An exposed β-strand poses a chemical problem: its backbone groups and nearby charges are comfortable in water, so a binder must offer them equally good partners while covering the oily side chains between them. The site here, a stretch of strands and loops, belongs to a Rieske [2Fe-2S] domain-containing protein from the Terrabacteria group, and the binder is a 68-residue miniprotein. All structures and binding changes are computed, and none is confirmed by measurement.

Target sequence: MGKHIIGPVGQFSDGTVKIVDLEGKSVGIVCTGGKFYALRNLCPHQGGPACGGIFPTLKAAIQANGRIVEYNDYEEPVVSCPWHGWEFDVKTGECLADRTRRIAVYDATIENDSVIVTIP

Starting binder: SVALDLPDATVLRVLVQTRRGRQRSLILAVARNRRGTIEFDDETIELDLDRAERLDDRGDRPTYAVRQ

Predicted starting complex, target first:
Amino acid sequence: MGKHIIGPVGQFSDGTVKIVDLEGKSVGIVCTGGKFYALRNLCPHQGGPACGGIFPTLKAAIQANGRIVEYNDYEEPVVSCPWHGWEFDVKTGECLADRTRRIAVYDATIENDSVIVTIP
Amino acid sequence: SVALDLPDATVLRVLVQTRRGRQRSLILAVARNRRGTIEFDDETIELDLDRAERLDDRGDRPTYAVRQ
């Protein structure tokens, strides 16, 4: 188990991902909604970079007339692998399209204005 | 807001794939009407959930695929 100092909170902008190598693992450090998350940057599909960008979850409803109303749910952010568009819940690592698949989520905290990630 | 307020709706996971190979996942609320259209990647994609391919049989919310 290792604690890693990623950097000062002020170096991160909301809506960004920073890719770092921690203990030989590619890890995406996600800054969104005023919070930090750490996810394994390895897509379970074919090994692509799972943390390619941050997006809101797309939600929709089919109306009676057949038109679809869409909205972006910024309270449920995802990361997306650019290879095939697989999306993972930032908080849980769970794949949106296949609940049997997930990427690892690591503990991310703020201590003394620095982002700290713990790898078990 | 345009938030989904359909209390009797079934919520499904839908994977939309275009002829150009673009993919998008969405969380879709479905009540009585199981057919609609979505615009994605400059394509109009028809969703017919009664004819869609079911991909995931292990979750509590199945994933359906709509491919062009």

Each trial is compared with the parent sequence, the best design so far. Replacements are always in the binder, and target residues are labelled as such.

Q: A29 pairs its backbone with target A60 and I62 and packs on A61, while L47 rests on target I68. Are A29I and L47M good or bad for binding?

A: Bad, by prediction. The variant cannot be placed reliably. A branched isoleucine may crowd the paired strands, but the methionine could also be responsible.

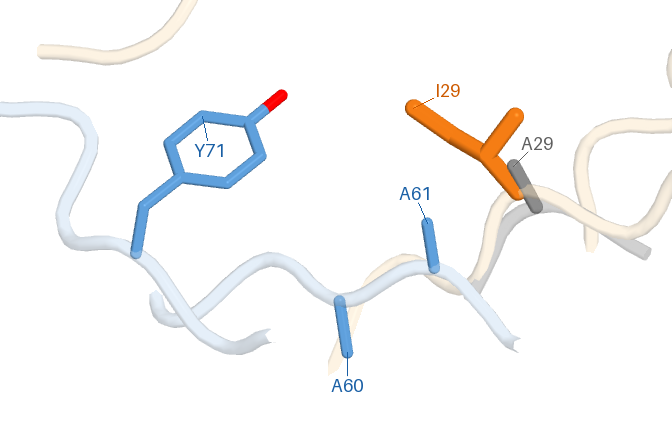
A29I is shown near target A60, A61 and Y71, with the old side chain gray, the new one orange and target residues blue. In every panel, a dashed line is a polar contact in that particular model; the text counts only contacts that most of the models share.

Q: A9 has no steady partner, and L26 lies against target L58. How do A9G and L26Y alter the interaction?

A: The predicted interaction is diminished, and the binding geometry is uncertain. Glycine may loosen the binder's first strand, though the two effects cannot be separated.

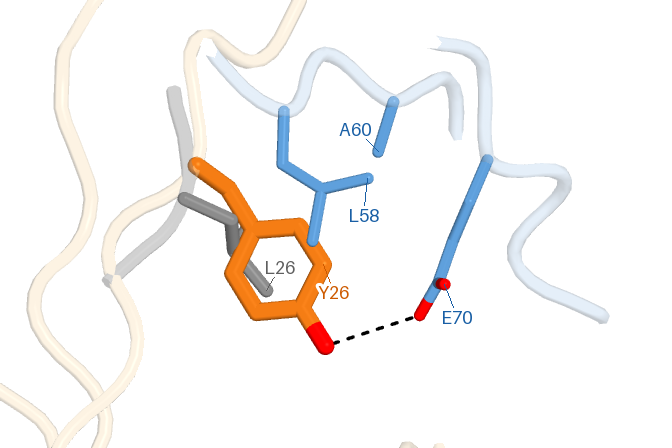
L26Y is shown with target L58, A60 and E70.

Q: S25 hydrogen-bonds to target E87, L26 meets target L58, and L47 meets target I68. Do S25L, L26F and L47E improve binding?

A: No, predicted binding is far worse, with no dependable pose. Leucine lacks serine's hydroxyl, and glutamate brings charge to an oily contact, so either could be costly.

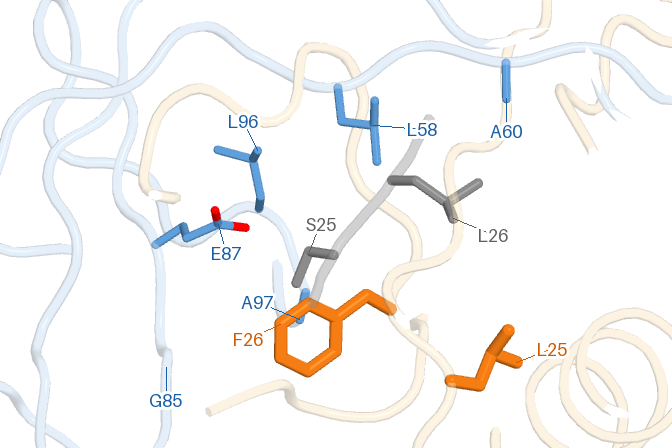
S25L and L26F are overlaid on the parent's pose near target L58 and E87.

Q: I27 pairs its backbone with target L58 and A60, and D60 forms a salt bridge with target R99. Are I27L and D60N good or bad?

A: Bad, in the model, which finds no clear arrangement. Leucine gives up the β-branching that favors strands, and asparagine removes the bridge's negative charge.

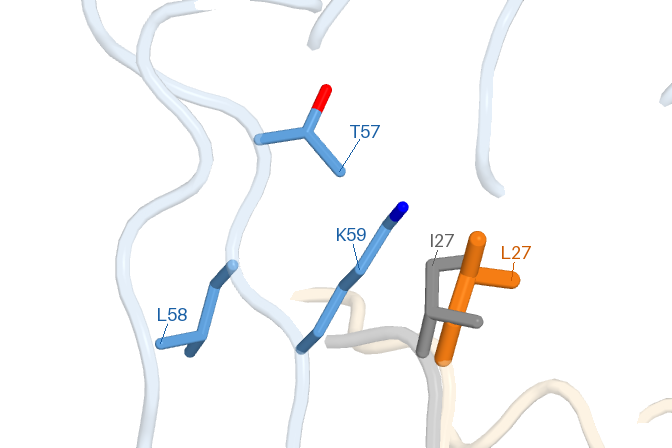
I27L is shown beside target T57, L58 and K59.

Q: L4 packs on target A60, A61 and Y71, I27 and A29 pair with the target strand, and L49 grazes target I62. What do L4A, I27V, A29G and L49D do to the interaction?

A: It is predicted to be greatly diminished, and no convincing complex forms. A flexible glycine in the pairing strand and a new charge near target I62 are plausible, unproven causes.

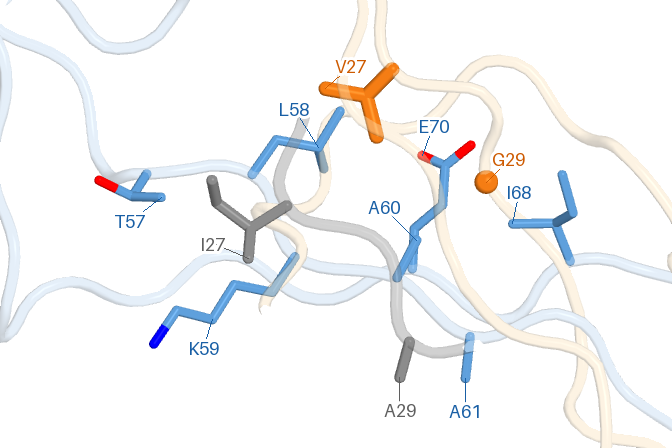
I27V and A29G are overlaid on the parent's pose along target T57 to A61.

Q: R13 hydrogen-bonds to the backbone of target L96 and packs on L96 and the like-charged R99. R24 leans on target L58. Do R13Q and R24H help?

A: No, computed binding is worse and the placement unreliable. Arginine's long hydrocarbon stem may matter more here than relief from charge repulsion.

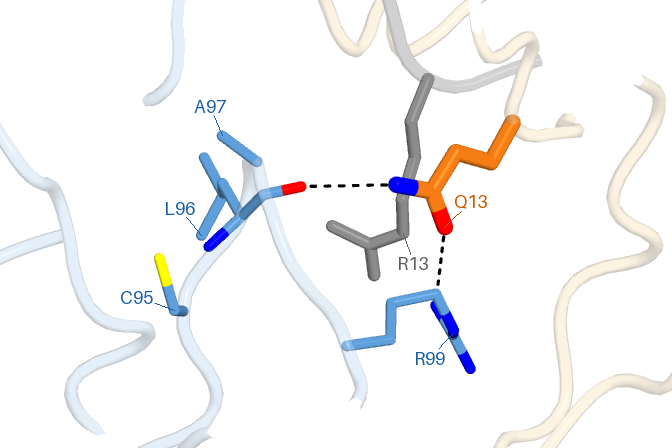
R13Q is shown near target L96, A97 and R99.

Q: A29 pairs with the target strand, R35 brushes target I62 and G66, T37 brushes target G66 and I68, and I38 packs on target E70. Are A29S, R35K, T37Q and I38R good or bad?

A: Very bad, by prediction, with no settled pose. Losing two β-branched residues may weaken the binder's third strand, but no single replacement can be blamed.

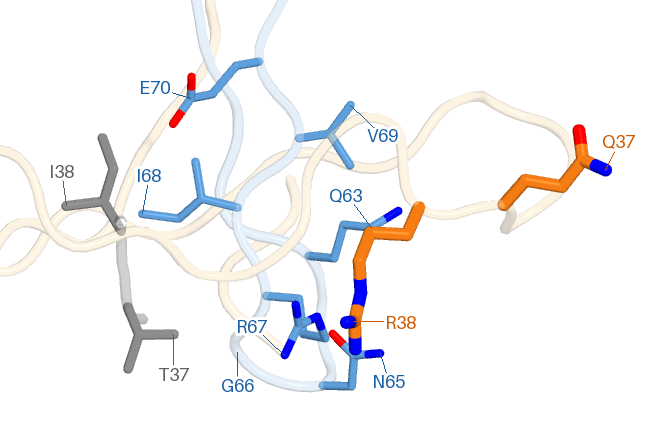
I38R and T37Q are overlaid on the parent's pose near target G66, I68 and E70.

Q: L6 just reaches target A61, and I27 pairs with target L58 and A60. How do L6R and I27S change the interaction?

A: The modelled interaction is diminished, and its geometry is unresolved. Serine could keep the backbone bonds, but probably supports and shields them less well.

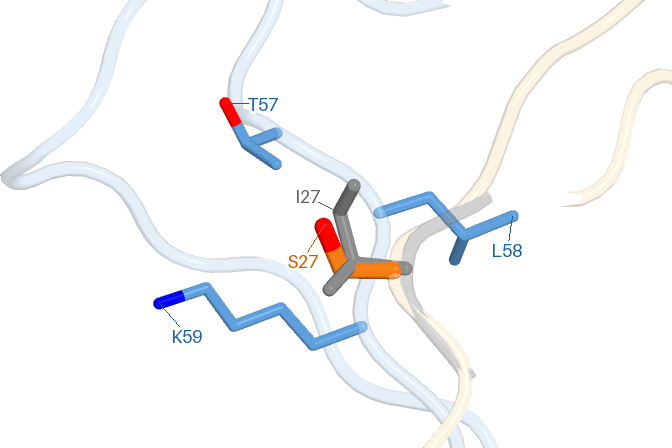
I27S is shown beside target T57, L58 and K59.

Q: Q23 hydrogen-bonds to the backbone of target H84, and D56 sits near the like-charged target D98. Do Q23Y and D56L raise binding?

A: No, it is expected to fall sharply, and no trustworthy pose emerges. Tyrosine may be too bulky for this loop, or the binder may need its aspartate.

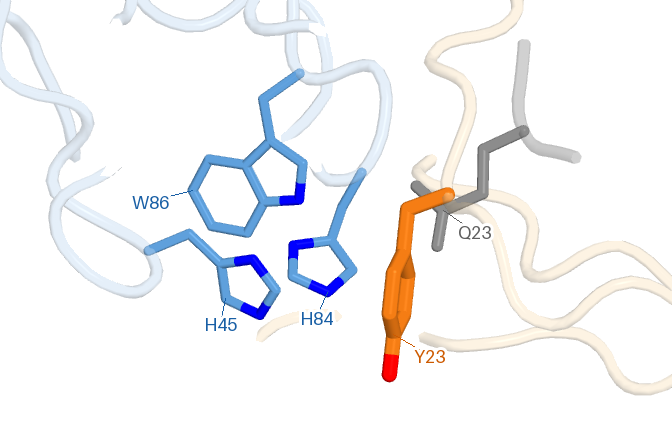
Q23Y is shown near target H45, H84 and W86.

Q: L28 covers target A60, A61 and I62, while R35 skims target I62 and G66. Are L28F and R35V good or bad?

A: Bad, as computed. The variant has no well-defined position, perhaps because a rigid ring fits poorly where leucine lies against the strand.

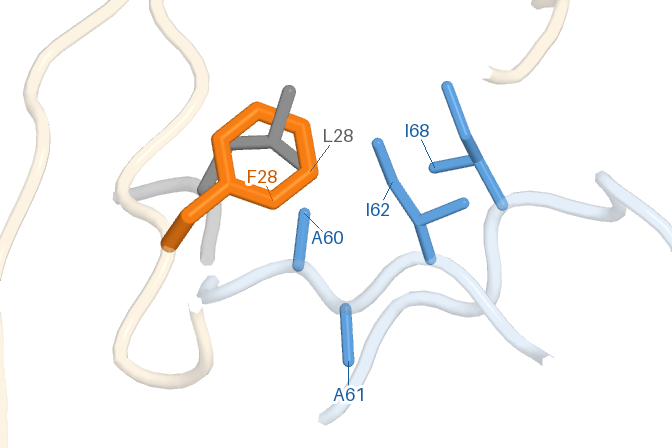
L28F is shown with target A60, A61, I62 and I68.

Q: L4 packs on target A60, A61 and Y71, and L6 lightly touches target A61. How do L4A and L6M alter the interaction?

A: They leave the predicted interaction about the same. A4 loses steady contact, while M6 and V2 now pack on target A61, apparently compensating. The parent sequence stays.

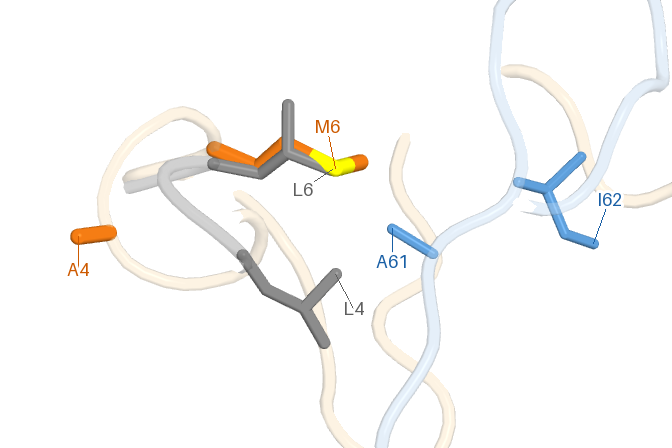
L4A and L6M are shown near target A61 and I62, with the old binder overlaid on the new pose.

Q: V11 has no steady partner, L26 packs on target L58, R35 grazes target I62 and G66, and L47 packs on target I68. Do V11E, L26Y, R35S and L47I improve binding?

A: Yes, predicted binding goes up, and all four enter the parent sequence. Y26 spans target L58, A60 and E70 and hydrogen-bonds to E70, a plausible fit for an oily patch with a polar rim. E11 just reaches target K59, while S35 and I47 keep the old contacts. R22 gains packing on target H84, and I38 on target I68. Since L26Y also appears in the unfavorable second trial, its value may depend on its companions.

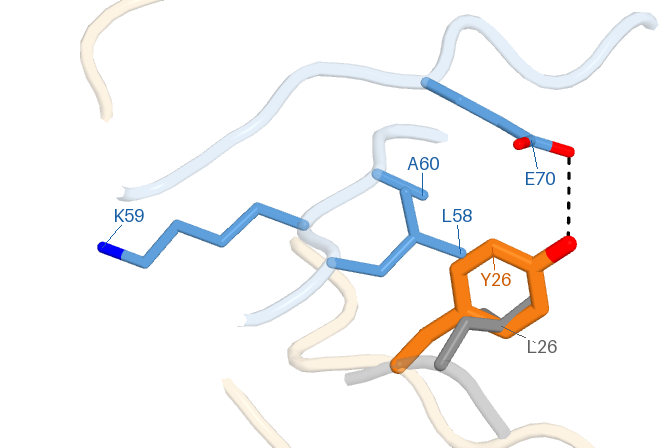
L26Y is shown among target L58, K59, A60 and E70.

Q: N33 packs on target I62 and hydrogen-bonds to the backbone of Q63 and A64. L6, R34 and S35 each graze target I62. Are L6K, N33D, R34Q and S35N good or bad?

A: Very bad, by prediction, and the complex is poorly defined. New charges beside the oily target I62 may be expensive to bury.

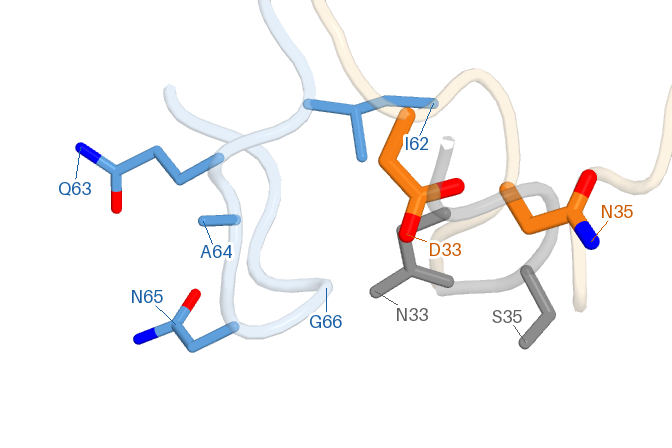
N33D and S35N are shown along target I62 to G66.

Q: I27 pairs with the target strand and packs on target K59, R32 has no steady partner, and I38 rests on target I68. How do I27V, R32P and I38L alter the interaction?

A: The predicted interaction is enhanced, and all three are carried forward. V27 keeps the pairing and adds packing on target T57, L38 stays on target I68, and P32 makes no steady contact. T37 gains backbone pairing with target I68, although A29 loses its bond to target A60, and L4 and L28 lose some packing. Valine preserves β-branching and proline may stiffen the loop, but neither is tested alone, and I27V also appears in the unfavorable fifth trial.

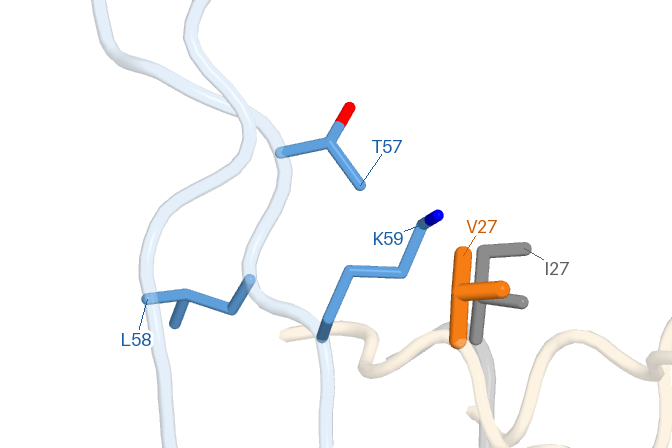
I27V is shown beside target T57, L58 and K59.

Q: R13 packs on target L96 near R99, and Y26 covers target L58, A60 and E70. Do R13H and Y26E strengthen binding?

A: No, modelled binding is much worse, with no credible pose. Glutamate would replace the ring with a negative charge facing target E70, and histidine may not reach target L96.

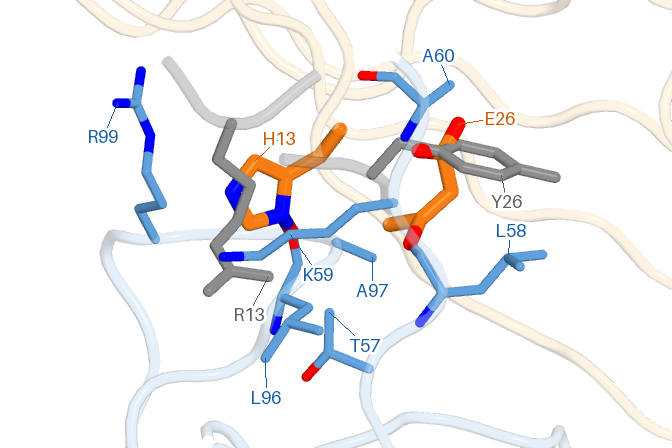
Y26E and R13H are shown with target L58, A60, L96 and R99.

Q: R13 meets target L96, S25 bonds to target E87, V27 packs on target T57 and K59, and S35 skims target I62 and G66. Are R13F, S25R, V27T and S35Q good or bad?

A: Very bad, in the computation, which cannot position the binder reliably. Arginine could complement target E87, but may not fit where serine does. The other replacements cloud that inference.

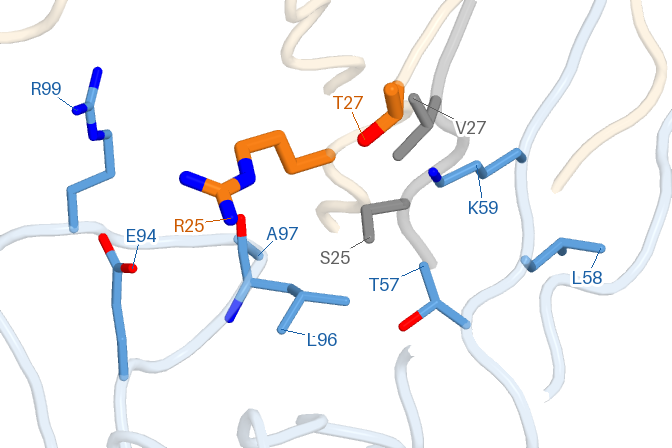
V27T and S25R are shown near target T57, K59 and L96.

Q: N33 bonds to the backbone of target I62 and packs on I62 and Q63, while L38 rests on target I68. How do N33R and L38I change the interaction?

A: It is predicted to be greatly diminished. R33 packs on target I62, A64 and G66 and bonds to the A64 backbone, and I38 still meets target I68. Despite some gains elsewhere, S25 loses its backbone bond to target E87, and R61 its salt bridge with target E76. The binder may shift unfavorably, though the contacts do not fully explain so large a drop.

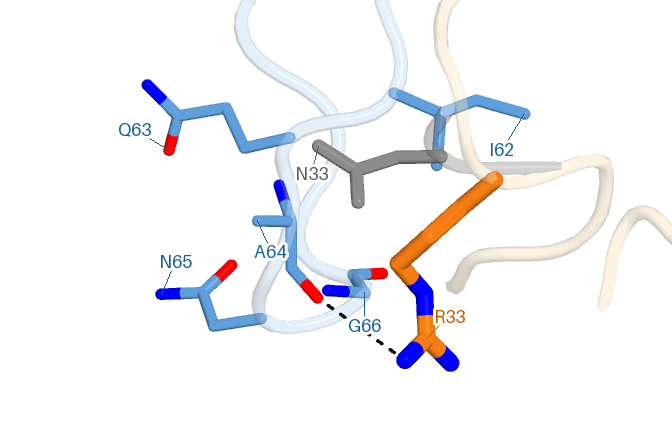
N33R is shown along target I62 to G66.

Q: L15 packs on target A97, and N33 lies against target I62 and Q63, bonding to the I62 backbone. Do L15V and N33P improve binding?

A: Yes, predicted binding rises, and both join the parent sequence. V15 and P33 keep the packing, but the hydrogen bond disappears. Contacts alone do not explain the gain: valine may steady its strand, and proline its loop.

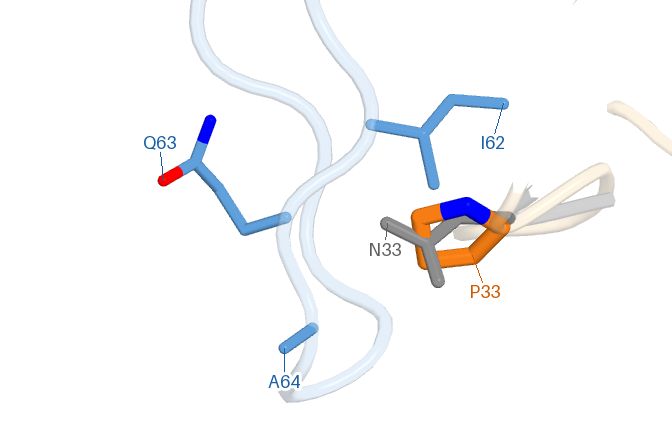
N33P is shown beside target I62, Q63 and A64.

Q: V15 packs on target A97, R24 on target L58 and I47 on target I68, while E39 grazes target E70. Are V15A, R24E, E39A and I47F good or bad?

A: Very bad, by prediction, with no reliable placement. Alanine at 15 offers less packing, glutamate at 24 may be repelled by nearby target acids, and phenylalanine may crowd target I68.

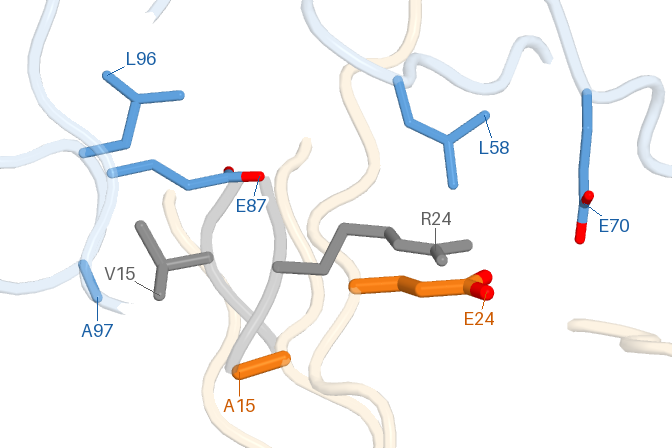
R24E and V15A are shown near target L58, E70, E87 and A97.

The best design comes from the eighteenth trial and carries V11E, L15V, L26Y, I27V, R32P, N33P, R35S, I38L and L47I. It is predicted to bind far better than the start, with a confidently modelled interface.

Final binder: SVALDLPDATELRVVVQTRRGRQRSYVLAVAPPRSGTLEFDDETIEIDLDRAERLDDRGDRPTYAVRQ

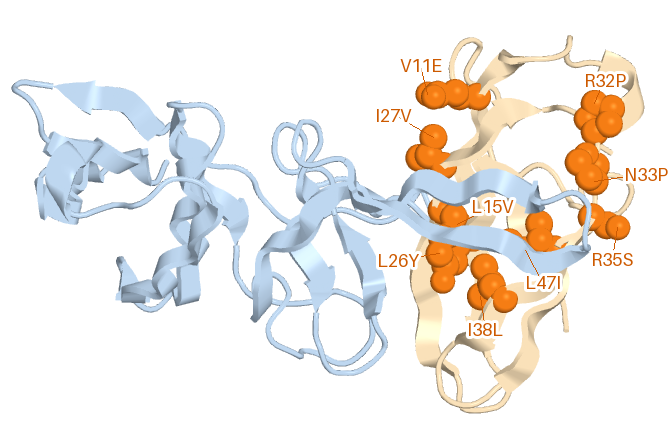
The final complex shows the target in pale blue, the binder in pale orange and side chains that differ from the start as orange spheres.

The predictions favor a binder that pairs backbone with the target, through V27 to target L58 and A60, T37 to target G66 and I68, and Q23 to target H84. They favor a hydrophobic β-branched residue at 27, tyrosine at 26 to cover target L58 and bond to target E70, and a small hydroxyl at 25 for target E87. Aliphatic side chains suit 15, 28, 38 and 47, against target A97, A60 and I68. Arginines at 13 and 24 lie on target L96 and L58, and prolines suit the loop at 32 and 33. Binder E11, R58 and R61 form salt bridges with target K59, E94 and E76.

The predictions disfavor bulk at 23, 25 and 28, polar residues at 27, and charge at 26, 33 or 47. Because every trial combines replacements, these preferences remain inferences about side chains acting together.